Client: The target is an autophagy-related protein from Petrosaviidae: MAKSSFKLEHPLERRQAEAARIREKYPDRIPVIVEKAERSDIPDIDKKKYLVPADLTVGQFVYVVRKRIKLSAEKAIFIFVKNSLPPTAAMMSAIYEENKDEDGFLYMTYSGENTFGSV

The starting minibinder is: GSAEVAAAYGLTEEKAEIIDVAVEAAERSDGDSYSHFHVIYDPIKGVETLEEAAVRLEEESKTDPNAALALKILKRRLAARQ

This is the structural model for those sequences.
């Protein structure tokens, strides 16, 4: 399992407090941490924290991430939750409820490869 | 192109343009790294047209500088579509 740099940089108690604060302030939004998979040559993302509308689908959020990293139209991107590709038609709110971390954030990892992590 | 990429993710051209405005506004905003998609994309209304988003953002911009930035970007893009 690849380790989140956000988790390494911020102790659990602080992450929990931040997620609780942002959920109180924006109850209709999903707090998401987006990070690049290790060993992928896809461009880095310069901002990790996202407040995502609850009614956005996974596919629509992948489009957001493509635009954020300025990925060329011909290049592929894959976004993983807990080492699995979520369905593109799934609602981000459903992904959040099923997969949120103990700290209250949803963690997503993007890669140029459609297989997460093992070889 | 861009329209073909949007369609691959289940987006109409109108919705993709709204998201593009939101991404550009987030890139230009100061401070906190959270992207504030709610200023452009109203989940209660579902899918807004660009004109409907402009009406909403006019009102929101009175109290929210992120909405004012998004409105400026949206108006520029609407003018370019003529």

Consultant: All structures and binding outcomes discussed here are computed predictions rather than measurements.

Client: With the starting design as the reference, is K15L+A26L in the binder an upgrade?

Consultant: No, it is predicted to be more of a sidegrade. L15 rests against target Q60, which the lysine only grazes, and L26 reaches target K47 and R68, where alanine just brushes R68. The added contact brings no evident benefit, so the reference stays.

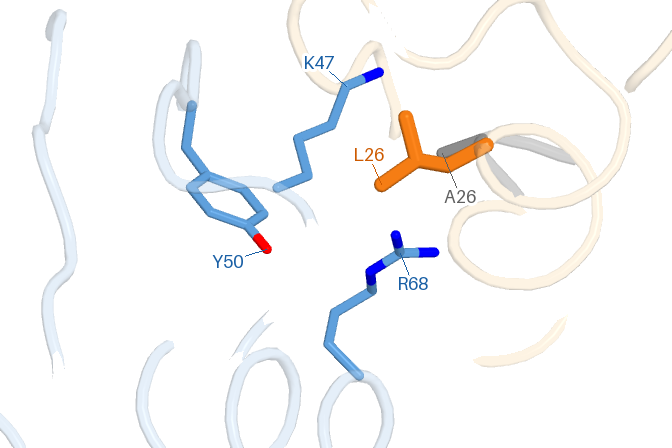
A26L beside target K47, Y50 and R68, with the old side chain gray, the new one orange and target residues blue. Throughout, dashed lines are the polar contacts of just the one model drawn; a bond that most other predictions lack is treated as absent in the text.

Client: Does D32V+Y34F make the association with the target less stable?

Consultant: No, predicted stability is about the same. In the binder's loop, Y34 hydrogen-bonds to target E18 and lies against I22, K49, Y50 and L51, while D32 skims target K49. Neither replacement keeps a lasting contact. The binder shifts, and its F37 moves from target P53 and V64 to E18, I22 and K49, which may compensate. Neither substitution is kept.

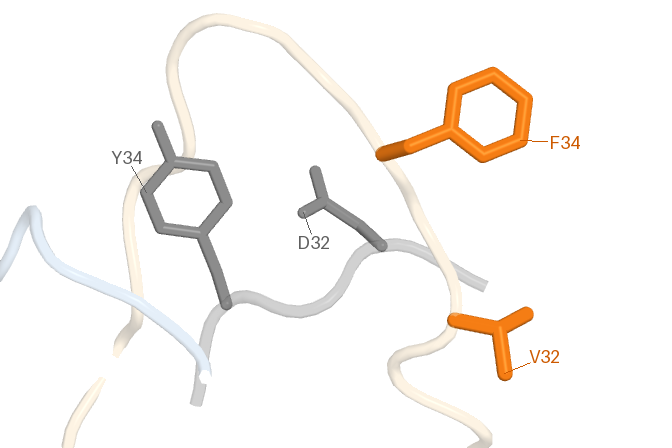
D32V+Y34F, with the old binder laid onto the new pose and no target residue near enough to draw.

Client: Is S35M+Y41K expected to increase affinity?

Consultant: No change is expected, so the reference stands. M35 keeps the serine's contact with target Y50, reaches R68 and forms backbone hydrogen bonds with the strand at K49 and L51. In binder helix 3, K41 loses the tyrosine's contacts with target P53 and L56. Gain and loss may cancel.

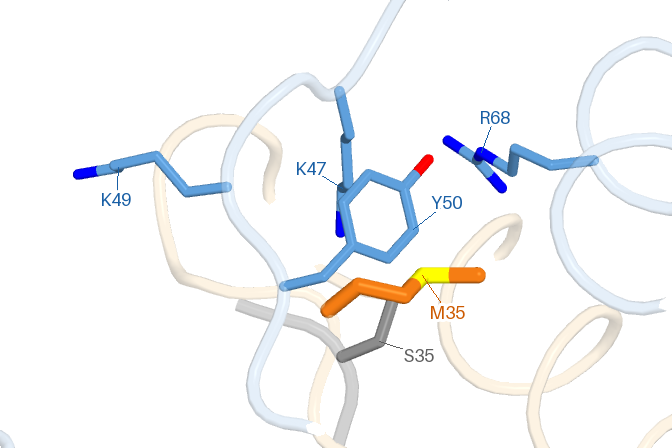
S35M with target K47, K49, Y50 and R68.

Client: Does Y9V+K15G weaken or strengthen the binder's grip?

Consultant: It weakens the predicted grip and is dropped. Y9, in binder helix 1, spans G59, V62, Y63 and R66 on a target helix, whereas binder K15 hardly reaches the target. Valine may be too short to replace the ring, and glycine may loosen helix 2, but the design has no reliable pose to inspect.

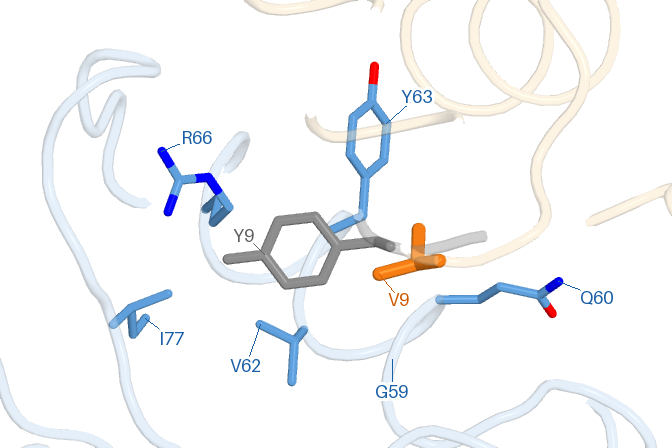
Y9V with target G59, Q60, V62, Y63, R66 and I77.

Client: Is Y34R+Y41N favourable or unfavourable for binding?

Consultant: Neither; it looks neutral in the prediction. R34 gives up the tyrosine's contacts and sits near target K25, another positive charge. N41 trades target P53 and L56 for a hydrogen bond to R29. The binder shifts, and new contacts from helix 2 to target Q60, V64 and R68 may offset the losses. The reference is unchanged.

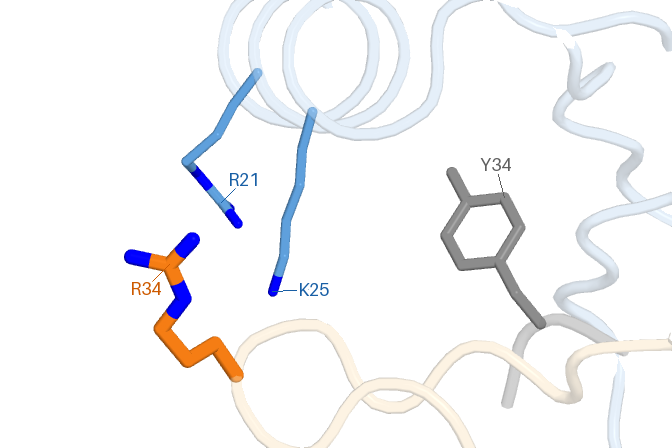
Y34R with target R21 and K25, the old binder laid onto the new pose.

Client: Is the interaction likely to be reinforced by Y9R+S33Q?

Consultant: No, it is predicted to be undermined, and the pair is set aside. Binder S33 only brushes target K47 and K49, so losing Y9 is the likelier cause, especially as arginine would bring positive charge near target R66. Without a dependable pose, that remains an inference.

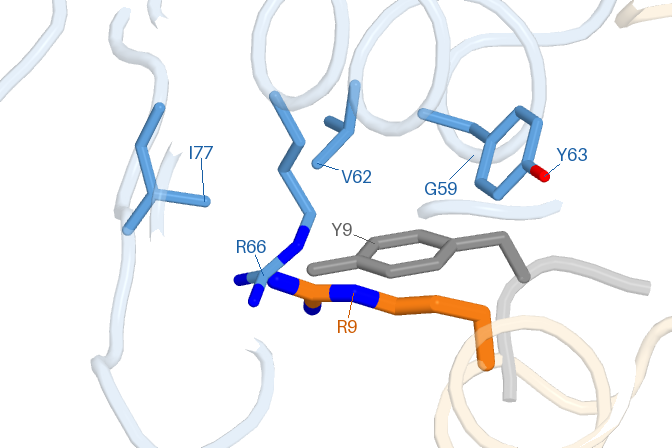
Y9R with target G59, V62, Y63, R66 and I77.

Client: Is A16W+Y34L an upgrade?

Consultant: No, a predicted downgrade, with the binder's placement uncertain. Binder A16 sits against target Y63, where tryptophan may not fit. Leucine cannot make Y34's hydrogen bond to target E18, though earlier designs lose that bond without penalty, which points tentatively to crowding at position 16.

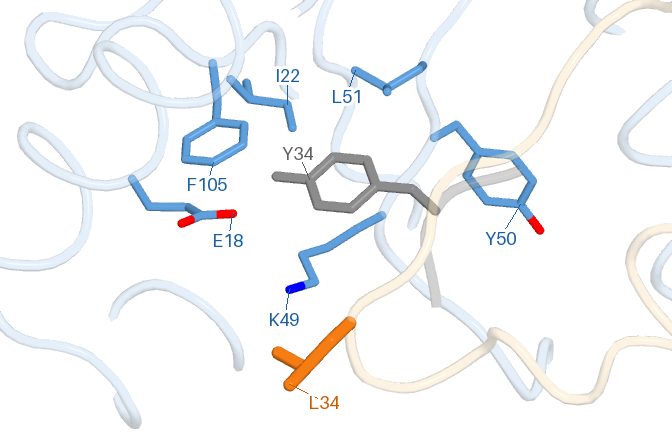
Y34L laid onto the earlier design's pose, with target E18, I22, K49, Y50, L51 and F105.

Client: Does L11K+F37H make the association less stable?

Consultant: Yes, the modelled association is less stable, and no clear pose emerges. In the reference, L11 covers target Q60 and Y63, and F37 meets target P53 and V64. Both substitutions make hydrophobic contact residues more polar, so either could be responsible.

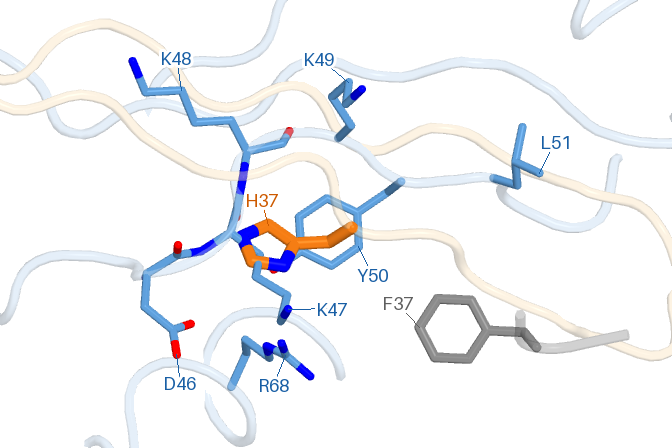
F37H laid onto the earlier design's pose, with target D46, K47, K48, K49, Y50, L51 and R68.

Client: Is Y9V+S35F expected to increase affinity?

Consultant: No, a decrease is expected. Valine again removes the binder's ring from the target helix around Y63, while phenylalanine adds bulk where S35 meets target Y50. The recurrence casts suspicion on Y9V, but the complex is too uncertain to separate the two.

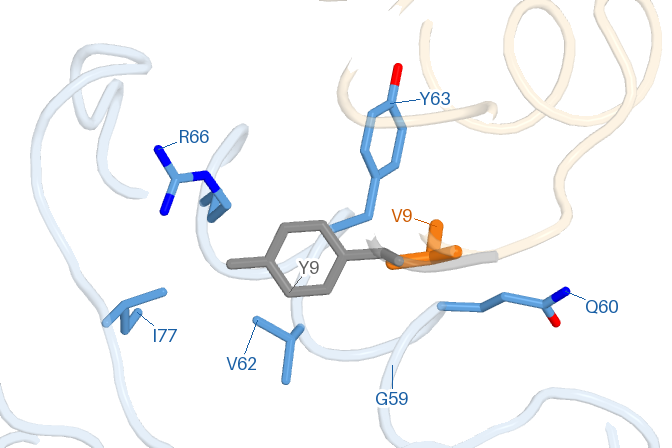
Y9V among target G59, Q60, V62, Y63, R66 and I77.

Client: Does Y9S+H38Y weaken or strengthen the grip?

Consultant: It is predicted to weaken it, leaving no trustworthy pose. Small, polar serine probably cannot cover the surface that binder Y9 does. Binder H38 lies against target Y26 and R29, and a larger ring there may carry its own cost.

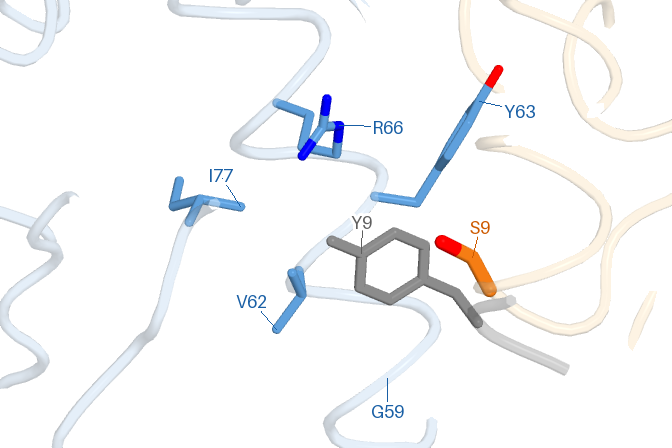
Y9S with target G59, V62, Y63, R66 and I77.

Client: State whether K15H+D20M is favourable or unfavourable for binding.

Consultant: Unfavourable, as computed. D20, in binder helix 2, hydrogen-bonds to target Y63 and forms a salt bridge with K67; methionine can replace neither interaction. That seems more important than binder K15's glancing contact with target Q60, although the new design cannot be placed with confidence.

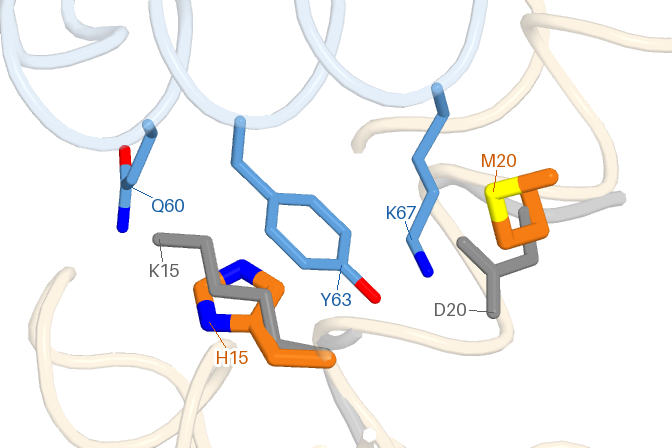
K15H+D20M with target Q60, Y63 and K67.

Client: Is I19W+D20L likely to reinforce the interaction?

Consultant: No, it is expected to undermine it, so the starting design remains the reference. Leucine also removes binder D20's polar links, and tryptophan may be too bulky where I19 meets target Y63 and V64. The pose is unresolved, so both explanations are tentative.

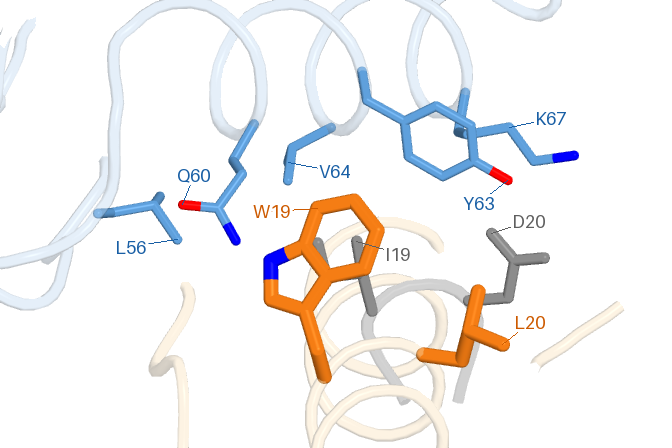
I19W+D20L with target L56, Q60, Y63, V64 and K67.

Client: Is V23I+Y41W an upgrade?

Consultant: Yes, a large predicted upgrade, and this design becomes the reference. In binder helix 2, V23 touches only target K67, whereas I23 reaches Y63, V64, K67 and R68. W41 keeps target L56 but loses P53. Elsewhere, binder E27 gains contact with target R68, and binder D30 meets K47 and forms a salt bridge with R68, while binder A6 leaves Y63. Isoleucine's extra carbon plausibly seats helix 2 more snugly, but neither substitution is tested alone.

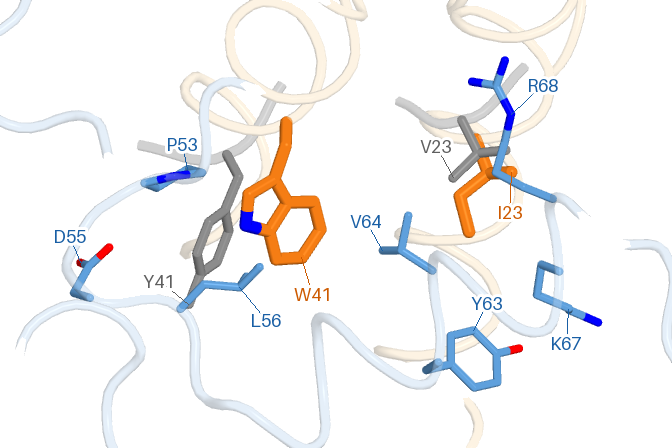
V23I+Y41W with target P53, D55, L56, Y63, V64, K67 and R68.

Client: Does S33E+H38Y make the association less stable?

Consultant: Yes, it is predicted to be far less stable, and neither substitution is kept. E33 retains the backbone hydrogen bond that S33 now makes to target K47, but puts a negative charge near target E18. Y38 still lies against target R29, L51 and P53, yet loses histidine's hydrogen bond to R29. Repulsion and the missing bond may both contribute.

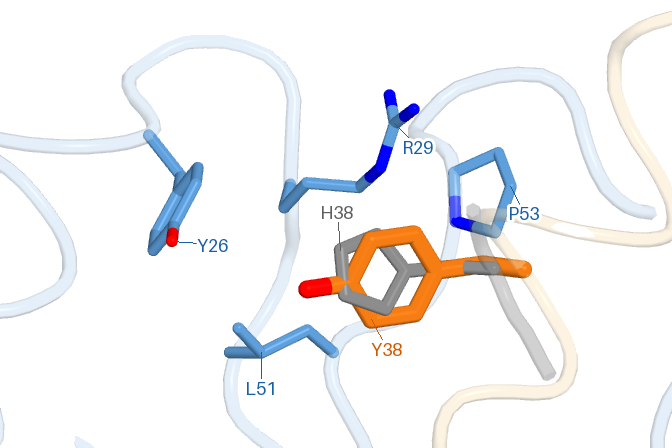
H38Y with target Y26, R29, L51 and P53.

Client: Is I19Y+E60A expected to increase affinity?

Consultant: Yes, an increase is expected, and both substitutions join the reference. Going in, binder I19 contacts only target Y63; Y19 spreads across Q60, Y63 and V64. Binder position 60, in helix 4, makes no persistent target contact before or after. The flat ring's wider coverage is therefore the likelier explanation, though an indirect effect of E60A cannot be excluded.

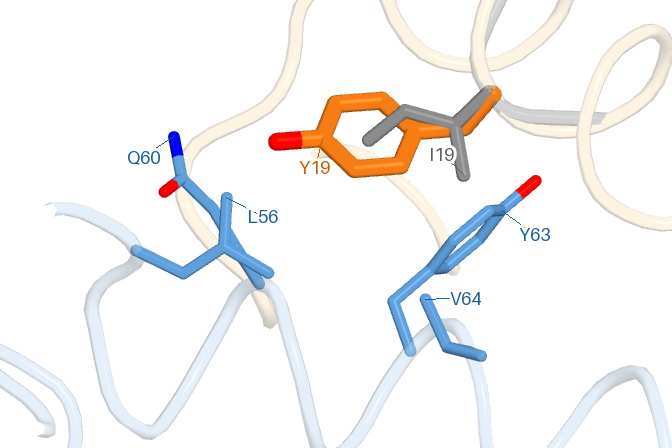
I19Y with target L56, Q60, Y63 and V64.

Client: Does Y9T+F37M weaken or strengthen the grip?

Consultant: It greatly weakens the modelled grip, so the reference holds. T9 keeps only target G59, giving up V62, Y63 and R66. M37 retains phenylalanine's contact with target V64 and adds V52, F61 and a backbone hydrogen bond with L51. However, binder Y19 loses target V64, and binder I23 loses R68. New bonds along the target strand apparently cannot repay the losses on its helix.

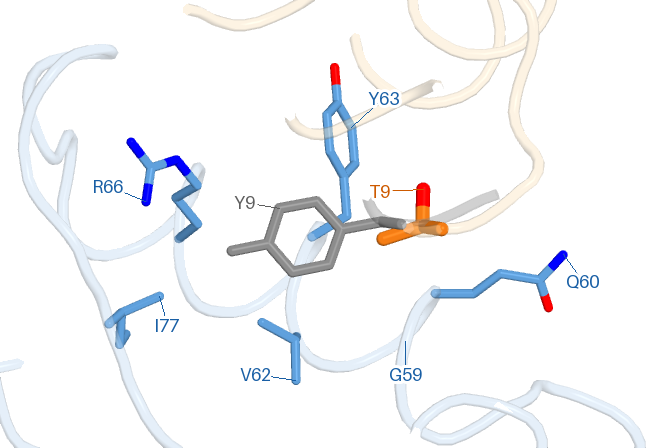
Y9T with target G59, Q60, V62, Y63, R66 and I77.

Client: Is Y34R+W41L favourable or unfavourable for binding?

Consultant: Strongly unfavourable in the prediction, and it is discarded. R34 loses the tyrosine's hydrogen bond to target E18 and its seat among I22, K49, Y50, L51 and F105. Binder position 41 only skims target P53 and L56 with either side chain. The pose shifts, and binder I23 comes off target Y63 and R68. Y34R appears earlier in a neutral pair, so its cost may depend on the surrounding interface.

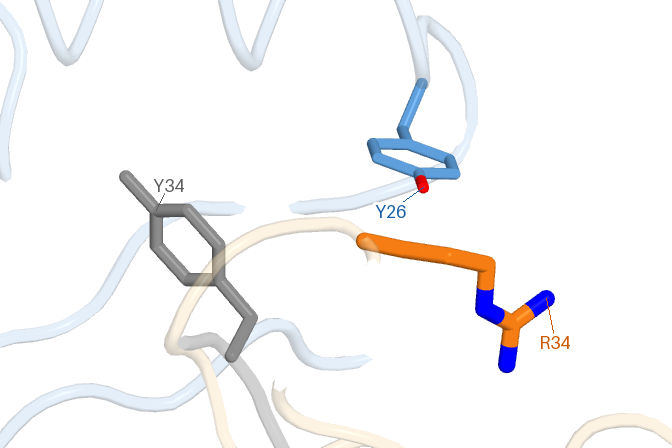
Y34R with target Y26, the old binder laid onto the new pose.

Client: Is the interaction likely to be reinforced by V5M+L11A?

Consultant: No, it is predicted to be badly undermined, so the reference stays. In binder helix 1, M5 meets target V62 and I77 instead of valine's R66 and A73. In the following loop, A11 loses leucine's contact with target Y63. Binder Y9 also loses target V62 and R66, suggesting that one or both neighbours help position its ring.

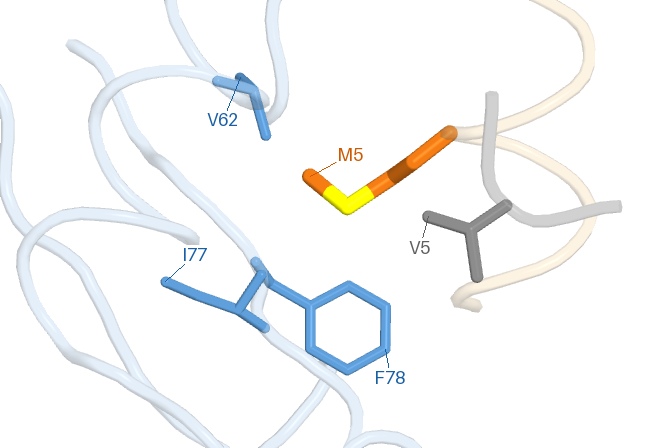
V5M with target V62, I77 and F78, the old binder laid onto the new pose.

Client: Is Y9I+F37I an upgrade?

Consultant: No, a large predicted downgrade. I9 touches target G59 and Q60 but misses V62, Y63 and R66, while I37 keeps target V64 and adds Y50. Binder V5 loses target R66 and A73, and binder Y19 loses V64. New salt bridges from binder D30 and D32 to target K47 and R21 do not rescue the design. Hydrophobicity alone may be a poor substitute for an aromatic ring's shape.

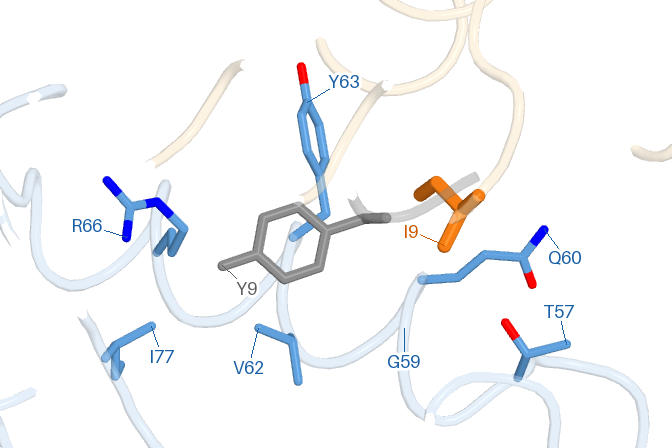
Y9I with target T57, G59, Q60, V62, Y63, R66 and I77.

Client: Which design is best overall?

Consultant: The one carrying I19Y+V23I+Y41W+E60A, which has a confidently modelled interface and is predicted to bind far better than the start: GSAEVAAAYGLTEEKAEIYDVAIEAAERSDGDSYSHFHVIWDPIKGVETLEEAAVRLEEASKTDPNAALALKILKRRLAARQ

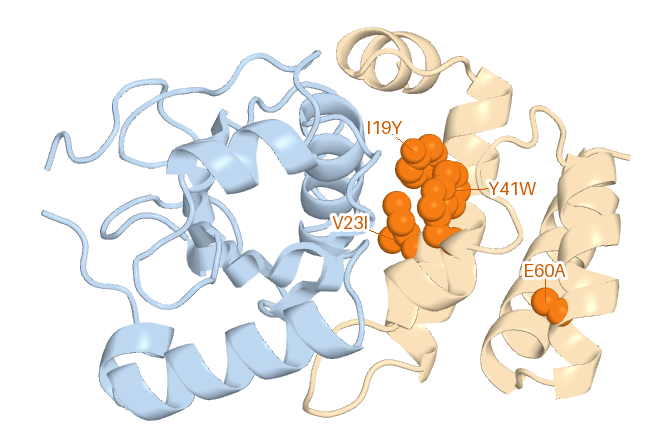
The final complex, with the target pale blue, the binder pale orange and the side chains of I19Y+V23I+Y41W+E60A as orange spheres.

Client: What does this target want from a binder?

Consultant: The predictions favour broad coverage of the target helix around Y63, although paired substitutions leave individual roles inferred. On the binder, that means tyrosine at 9, supported by V5 and L11, a small residue at 16, tyrosine at 19 and isoleucine at 23. Acidic binder residues D20, E27 and D30 complement target K67, K70 and R68, respectively.

Along the target strand from K49 to P53, the favoured binder has Y34 hydrogen-bonding to nearby target E18 and H38 to R29, with F37 against target V64. Binder position 41 appears more tolerant, and added contact at 15 and 26 shows no benefit.

The predictions argue against replacing binder Y9, D20, L11, F37 or H38, since every design that does so fares worse. They also caution against tryptophan at 16 or 19, negative charge near target E18, and new contacts gained at the expense of those on the target helix.